The target was the small subunit of a P27 family phage terminase: MTKPEKTKEYKALRSAMLESLEARGMVEEPYTDKVREYMNFWCQLKRLEADVAERGVSVMDAKRGMPVENRSVSLAVQVSRQMLAIYTALGFKDEPSQGGGDDEL

The starting binder was an antibody Fv: VH: EVQLVESGAEVKKPGSSVKVSCKASGYTFSFYAMHWVRQAPGQGLEWMGGILPIVGLLFYAQKFQGRVTITADESTSTAYMELSSLRSEDTAVYYCARDNYDIPGAMAVWGQGTTVTVSS VL: QSALTQPASVSGSLGQSVTISCTGTSSNPVGYLGVSWYQQHPGKAPNLMIYESTRPSGVSNRFSGSKSGNTASLTISGLQAEDEADYYCSSNPYLLMVVFGGGTKLTVL

Predicted complex (target, then binder):
Amino acid sequence: MTKPEKTKEYKALRSAMLESLEARGMVEEPYTDKVREYMNFWCQLKRLEADVAERGVSVMDAKRGMPVENRSVSLAVQVSRQMLAIYTALGFKDEPSQGGGDDEL
Amino acid sequence: EVQLVESGAEVKKPGSSVKVSCKASGYTFSFYAMHWVRQAPGQGLEWMGGILPIVGLLFYAQKFQGRVTITADESTSTAYMELSSLRSEDTAVYYCARDNYDIPGAMAVWGQGTTVTVSS
Amino acid sequence: QSALTQPASVSGSLGQSVTISCTGTSSNPVGYLGVSWYQQHPGKAPNLMIYESTRPSGVSNRFSGSKSGNTASLTISGLQAEDEADYYCSSNPYLLMVVFGGGTKLTVL
């Protein structure tokens, strides 16, 4: 697997986020630090995706003698939630026609 | 407002395939799992599988393993479910449903359903 | 594949309370990741009423969920005619994998 941080996809995403923040005057370190954090999570997510592609969503638990969830699945969900929190805090909403929250759930 | 709009009803012959689409709006599509649930006439709900688009994680119910293919197109915010080798027992309403942010797998938002009729 | 056991039907009178049970098996226990409850009226998509013990926004406080051991319960107090519907429980054997109960038809007398 190519290291995620070395890909054109990584560089394009990082640049797009920084350019969007720049257009809104959000250029201070707290904002750029959040982009760096988001991109670190994005890289972790790509590695977790690769593990699931290799080992599948379930693996055999030798102690129980039965299938259990691949831990990379739960970690990927957790990472994606942190990424969404950053994405929202930085004002990146795909479809902001109404409030985008899911708090009613 | 979060909405899921499914493709129109389909009539299919046994042995063919069907591909149902689910267009999502009102939320950040890639970050929420999308599930597919079917319901045969007079029967209960049956979970088929799902996808978490941002990582491409795919989950299939064992019963459908090998016959169902779930995909997502992030650029159009659309999820797809394709069921192959159709039989009359596959006659059902097919729902897409988005999970709840707090509890993955709790299906908070549902499409209107797509009726698929398989007749010989 | 009803991995969760629900009664086929329950009934209650207007204004009374009713409880619908959902019992897991050794291979599909209740409550590992949570139990969700759905209401479905004829010809309509299911509606999420409870996830674990939480009500989504817009769901009446007449609906409450609880769990004891391997049995989850949906309690509907102050029964109204519109509560007549099918009710399904679900659990998550894995984080993103879902199993449904067989469903319970609630009749309001």

The site centred on a target helix carrying V73, A76, V77, S80, R81, M83, L84 and Y87, a largely nonpolar surface interrupted by the charge of R81. Another helix supplied L45 and V52, and short strands supplied S58, V68 and E69. The heavy-chain CDR loops covered the helices, while CDR-L3 reached from V77 to the strands.

Binder residues carry H: or L: for the heavy or light chain, and target residues have no prefix. Numbering is sequential along each chain. Each mutant was compared with the parent, the best design up to that point. All structures and changes in binding described here were predicted by computation, and none was measured.

## Mutant 1: H:Y32->N

H:Y32->N was predicted to bind worse than the parent. In CDR-H1, the tyrosine had rested against L84, and with asparagine there the binder could not be placed reliably. A short polar amide was probably a poor substitute for an aromatic ring as cover for a leucine.

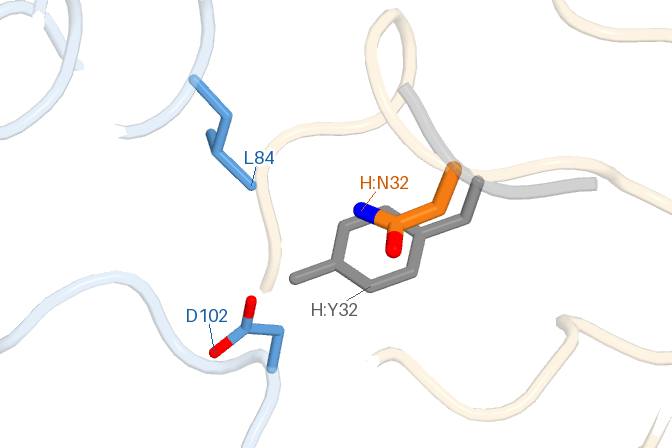
H:Y32->N beside target L84 and D102, with the old side chain in gray, the new one in orange and target residues in blue. Throughout, dashed lines are the polar contacts of just the one model drawn; the discussion ignores those that don't recur across predictions.

## Mutant 2: H:F31->L

H:F31->L left predicted binding about the same and was not kept. The CDR-H1 phenylalanine had lain against S80, M83 and L84, whereas the leucine made a backbone hydrogen bond to R71 in a different binding pose. The tie therefore did not show that leucine could fill the ring's original place.

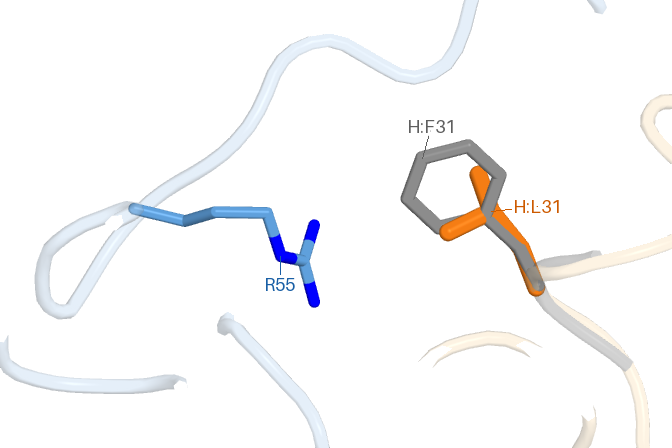
H:F31->L near target R55, with the old binder laid onto the new pose.

## Mutant 3: L:L96->W

With L:L96->W, the modelled interaction got much weaker. This CDR-L3 leucine had made a nonpolar contact with V77, and the mutant had no dependable pose. The much larger indole may not have fitted between the loop and the helix, however hydrophobic it was.

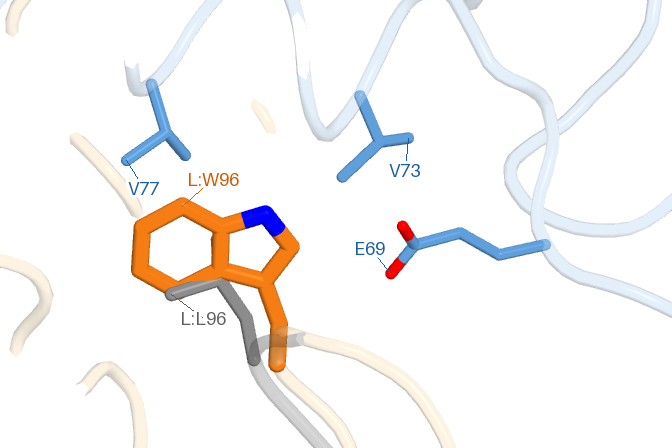
L:L96->W laid onto the parent's pose, with target E69, V73 and V77.

## Mutant 4: L:L95->F

L:L95->F gave a poorer predicted binder. The leucine had sat against S74 and V77 and formed a backbone hydrogen bond to E69, linking the helix and strand portions of the site. The mutant's placement was uncertain, but a rigid ring could plausibly have disturbed both the packing and the backbone position.

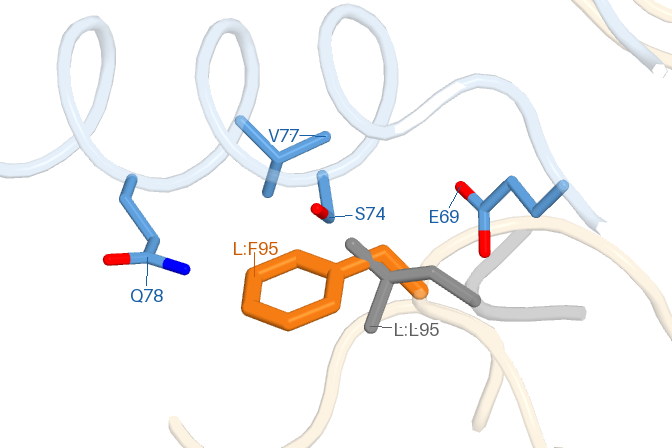
L:L95->F among target E69, S74, V77 and Q78.

## Mutant 5: H:V55->L

H:V55->L was predicted to destabilize the complex. The CDR-H2 valine had nestled against L45 and A76, touching both helices, and no trustworthy contacts emerged for the leucine. Both side chains are aliphatic, so the likely issue was shape, with the compact valine better suited to the space.

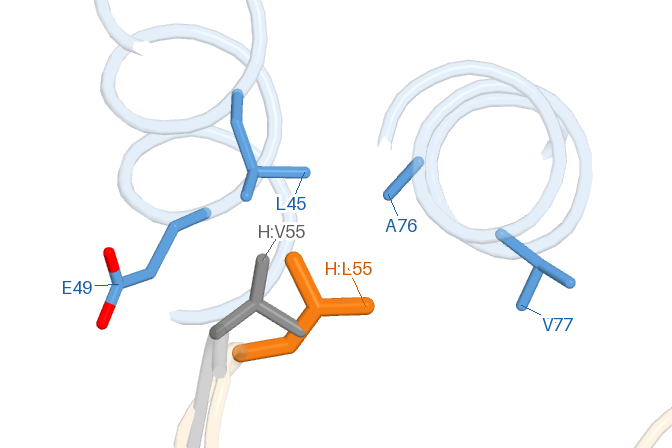
H:V55->L with target L45, E49, A76 and V77.

## Mutant 6: H:Y101->P

H:Y101->P made little difference to the modelled interaction, and the parent stayed. The CDR-H3 tyrosine had leaned on R81 and L84 and made a backbone hydrogen bond to R81. Proline kept that bond but lost the packing, suggesting that the ring contributed little or that a stiffer loop made up for its loss.

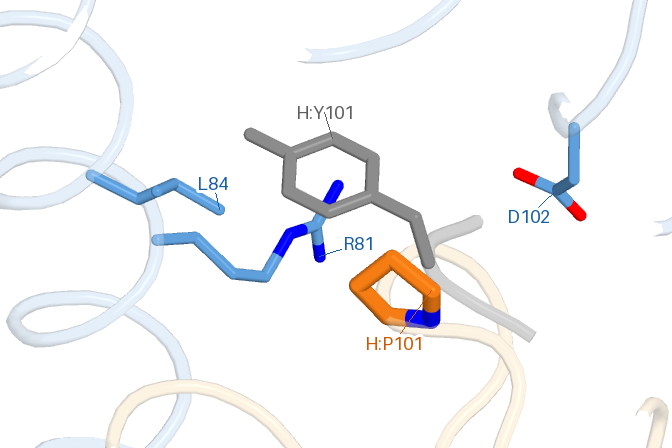
H:Y101->P next to target R81, L84 and D102.

## Mutant 7: L:T54->Y

The modelled interface deteriorated with L:T54->Y. This CDR-L2 threonine had no consistent contact with the target, and the tyrosine mutant settled into no reliable arrangement. The contacts did not explain the loss.

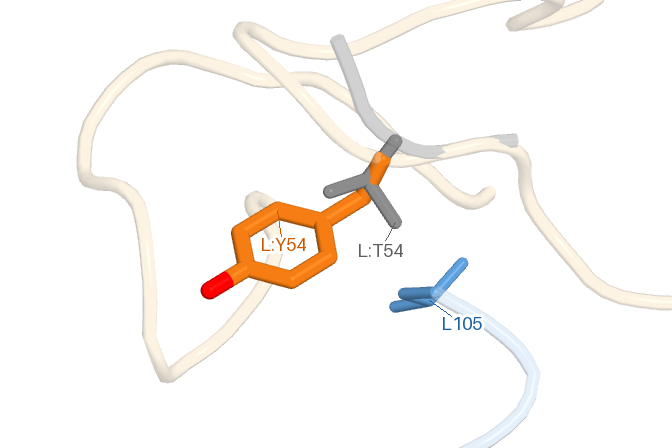
L:T54->Y superimposed on the parent's pose, near target L105.

## Mutant 8: H:D102->T

H:D102->T was predicted to bind worse. The CDR-H3 aspartate had only grazed R81, and the mutant's pose was unresolved. Opposite charges attract even without close packing, so removing a negative charge near the arginine may have cost more than the light contact suggested.

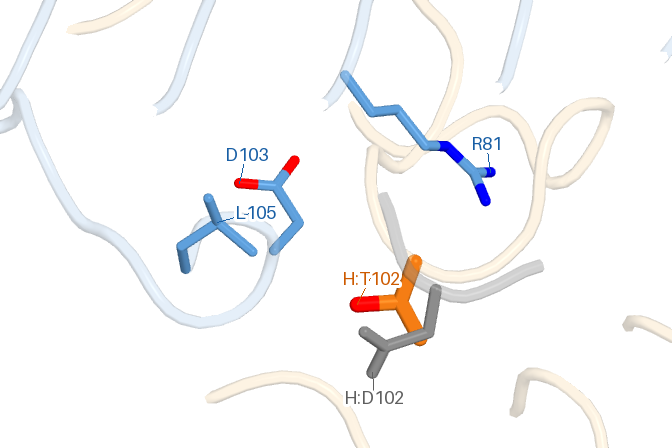
H:D102->T with target R81, D103 and L105.

## Mutant 9: H:P104->G

After H:P104->G, the modelled interaction got weaker. The proline had pressed against R81, while the glycine mutant could not be positioned with confidence. Glycine removed both a nonpolar ring and a restraint on the CDR-H3 backbone, and either loss could have mattered.

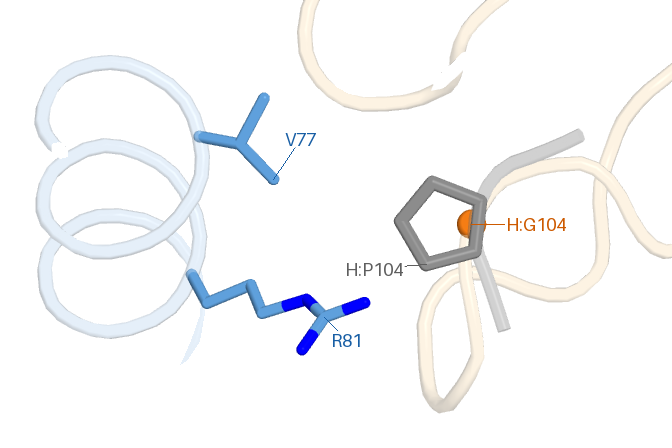
H:P104->G beside target V77 and R81.

## Mutant 10: L:Y94->D

L:Y94->D produced a poorer predicted binder. The tyrosine had spread across S58, V68 and E69 on the strands, and the mutant lacked a well-defined pose. Aspartate offered much less surface and would have brought a negative charge near E69, a plausible source of repulsion.

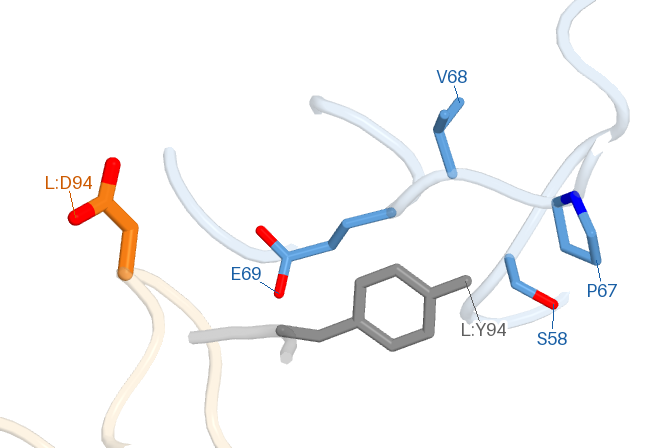
L:Y94->D laid onto the parent's pose, with target S58, P67, V68 and E69.

## Mutant 11: H:G56->N

H:G56->N was predicted to bind better, and this mutant became the parent. The CDR-H2 glycine had made no lasting target contact, whereas asparagine brushed E49. A polar amide is a reasonable neighbour for glutamate, but so light a contact did not fully explain the gain. An effect on loop shape was also possible.

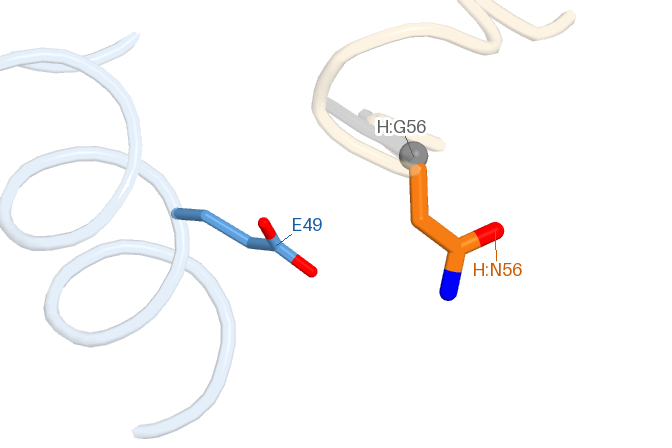
H:G56->N near target E49.

## Mutant 12: H:N100->Q

With H:N100->Q, predicted binding was essentially unchanged, and the edit was dropped. The CDR-H3 asparagine had lightly touched R81 and the target's tail residues D102 and D103, while glutamine only skimmed E104. The binder's H:D102 gained a backbone hydrogen bond to R81, but these rearrangements brought no net benefit.

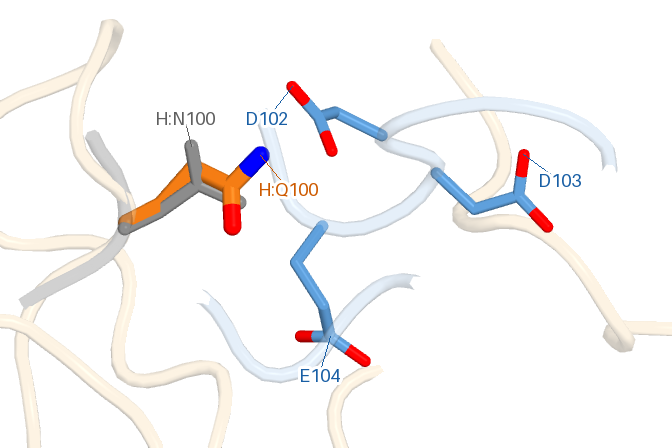
H:N100->Q with target D102, D103 and E104.

## Mutant 13: H:F31->V

H:F31->V was predicted to destabilize the complex severely. In this parent, the phenylalanine had covered M83 and L84 and made a backbone hydrogen bond to R81. No convincing pose was found with valine, which probably lacked the reach to span that patch. Leucine had been tolerated earlier, but in another pose, so neither replacement was seen to reproduce the ring's packing.

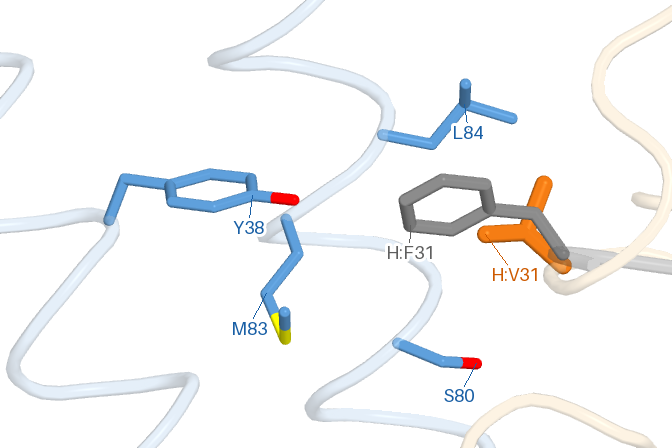
H:F31->V superimposed on the parent's pose, with target Y38, S80, M83 and L84.

## Mutant 14: H:Y101->M

The modelled interface improved with H:Y101->M, which was carried forward alongside H:G56->N. Tyrosine had contacted R81 and L84, with a backbone hydrogen bond to R81. Methionine retained only the packing against R81, and the pose shifted. Its flexible, nonpolar chain may have suited the aliphatic stem of the arginine and let the binder settle better. Like the earlier proline, it indicated that the aromatic ring was dispensable.

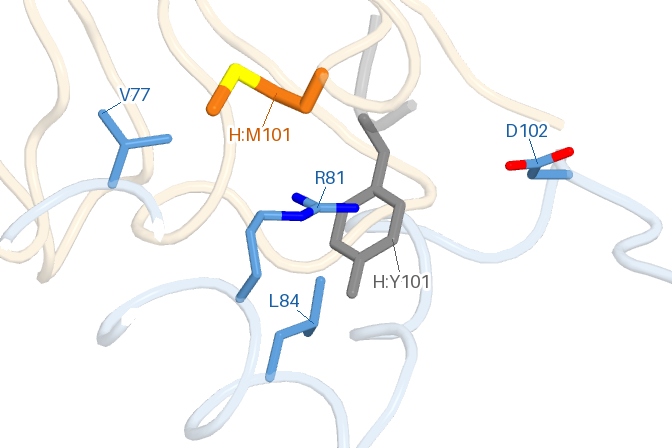
H:Y101->M among target V77, R81, L84 and D102.

## Mutant 15: H:T28->I

With H:T28->I, the modelled interaction got much stronger, and the mutant became the parent. The CDR-H1 threonine had rested on L84 and Y87, whereas isoleucine lay against Y87 and the loop residues K93 and E95. Nearby, H:F29 and H:S30 gained backbone hydrogen bonds to E95, and H:S30 also bonded to it through its side chain.

Isoleucine keeps threonine's branched shape but is larger and wholly nonpolar. It probably matched the ring of Y87 and the carbon stems of K93 and E95 better, helping to hold the target loop where its neighbours could form hydrogen bonds.

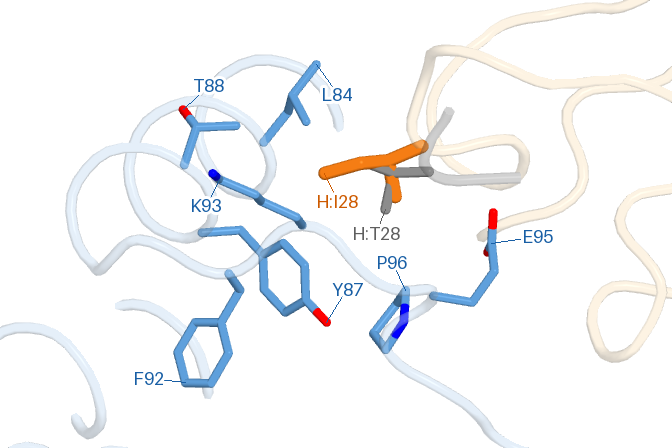
H:T28->I with target L84, Y87, K93, E95 and neighbouring residues.

## Mutant 16: H:M101->Q

H:M101->Q yielded a poorer predicted binder. Glutamine lay against R81 as methionine had, and added a backbone hydrogen bond to it, but the parent's salt bridge between H:D102 and R81 disappeared. Because glutamine and methionine are similar in length, greater polarity was a plausible cause. An added hydrogen bond did not guarantee a better modelled interface.

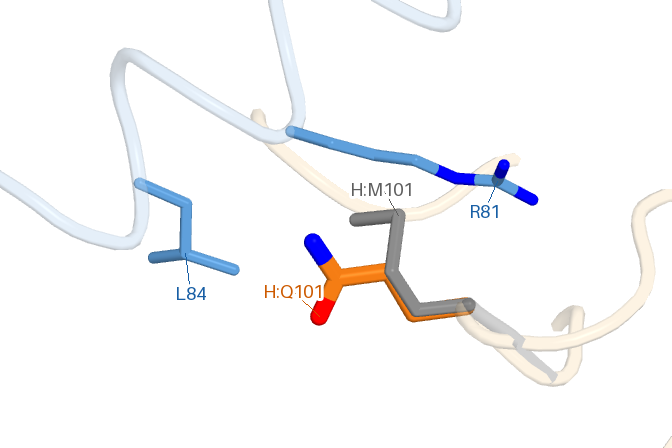
H:M101->Q beside target R81 and L84.

## Mutant 17: H:M101->D

H:M101->D was predicted to bind far worse. Methionine had packed against R81, and with aspartate the binder had no reliable placement, although an acid might seem a natural partner for arginine. Together with the glutamine result, this suggested that the position favored nonpolar surface. A short, charged side chain would be costly to bury and might also repel the adjacent H:D102.

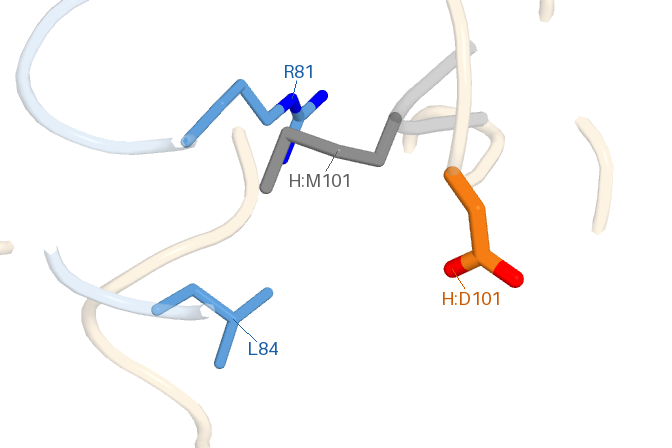
H:M101->D beside target R81 and L84.

## Mutant 18: H:L58->V

H:L58->V left the modelled interaction about as strong as before, so the parent was retained. Leucine and valine alike made only glancing contact with V57 from CDR-H2. The salt bridge between H:D102 and R81 was lost here too, without evident cost, so its loss alone was unlikely to explain the H:M101->Q result.

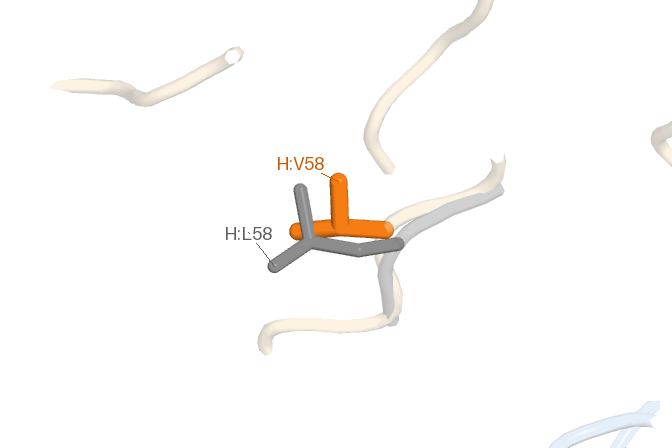
H:L58->V, with no target residue close enough to be drawn.

## The resulting design and the target's preferences

The best design carried H:T28->I + H:G56->N + H:Y101->M. It was predicted to bind far better than the starting Fv, and its interface was modelled with confidence.

Its sequence was: VH: EVQLVESGAEVKKPGSSVKVSCKASGYIFSFYAMHWVRQAPGQGLEWMGGILPIVNLLFYAQKFQGRVTITADESTSTAYMELSSLRSEDTAVYYCARDNMDIPGAMAVWGQGTTVTVSS VL: QSALTQPASVSGSLGQSVTISCTGTSSNPVGYLGVSWYQQHPGKAPNLMIYESTRPSGVSNRFSGSKSGNTASLTISGLQAEDEADYYCSSNPYLLMVVFGGGTKLTVL

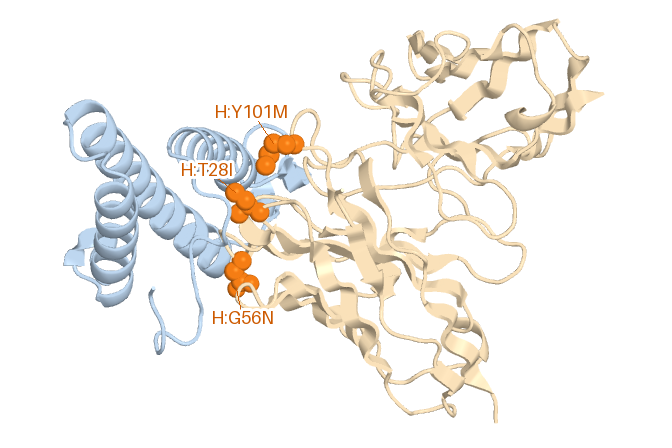
The whole final complex, with the target in pale blue, the binder in pale orange and side chains that differ from the start as orange spheres.

The predictions favored closely fitted nonpolar side chains over the helices, with hydrogen bonds to the flanking loop and strands. In CDR-H1, this meant a branched hydrophobe, H:I28, against Y87, K93 and E95, with H:F29 and H:S30 bonding to E95. It also meant aromatic rings: H:F31 against Y38, M83, L84, Y87 and P96, and H:Y32 on L84. In CDR-H2, compact H:V55 joined H:I54, H:L57 and H:F59 in covering the surface around L45, V52, V57, V73 and A76, though those companions were never varied. Asparagine was preferred to glycine at H:56, near E49.

Around R81, the predictions favored flexible, nonpolar H:M101 beside acidic H:D102, and proline over glycine at H:104. On the light chain, they favored L:Y94 across the strands, where it hydrogen-bonded to S58, and leucines at L:95 and L:96 against V77.

The changes to avoid, by these predictions, were extra bulk at H:55, L:54, L:95 or L:96, a side chain as small as valine at H:31, short polar replacements for H:Y32 or L:Y94, and an amide or acid at H:101.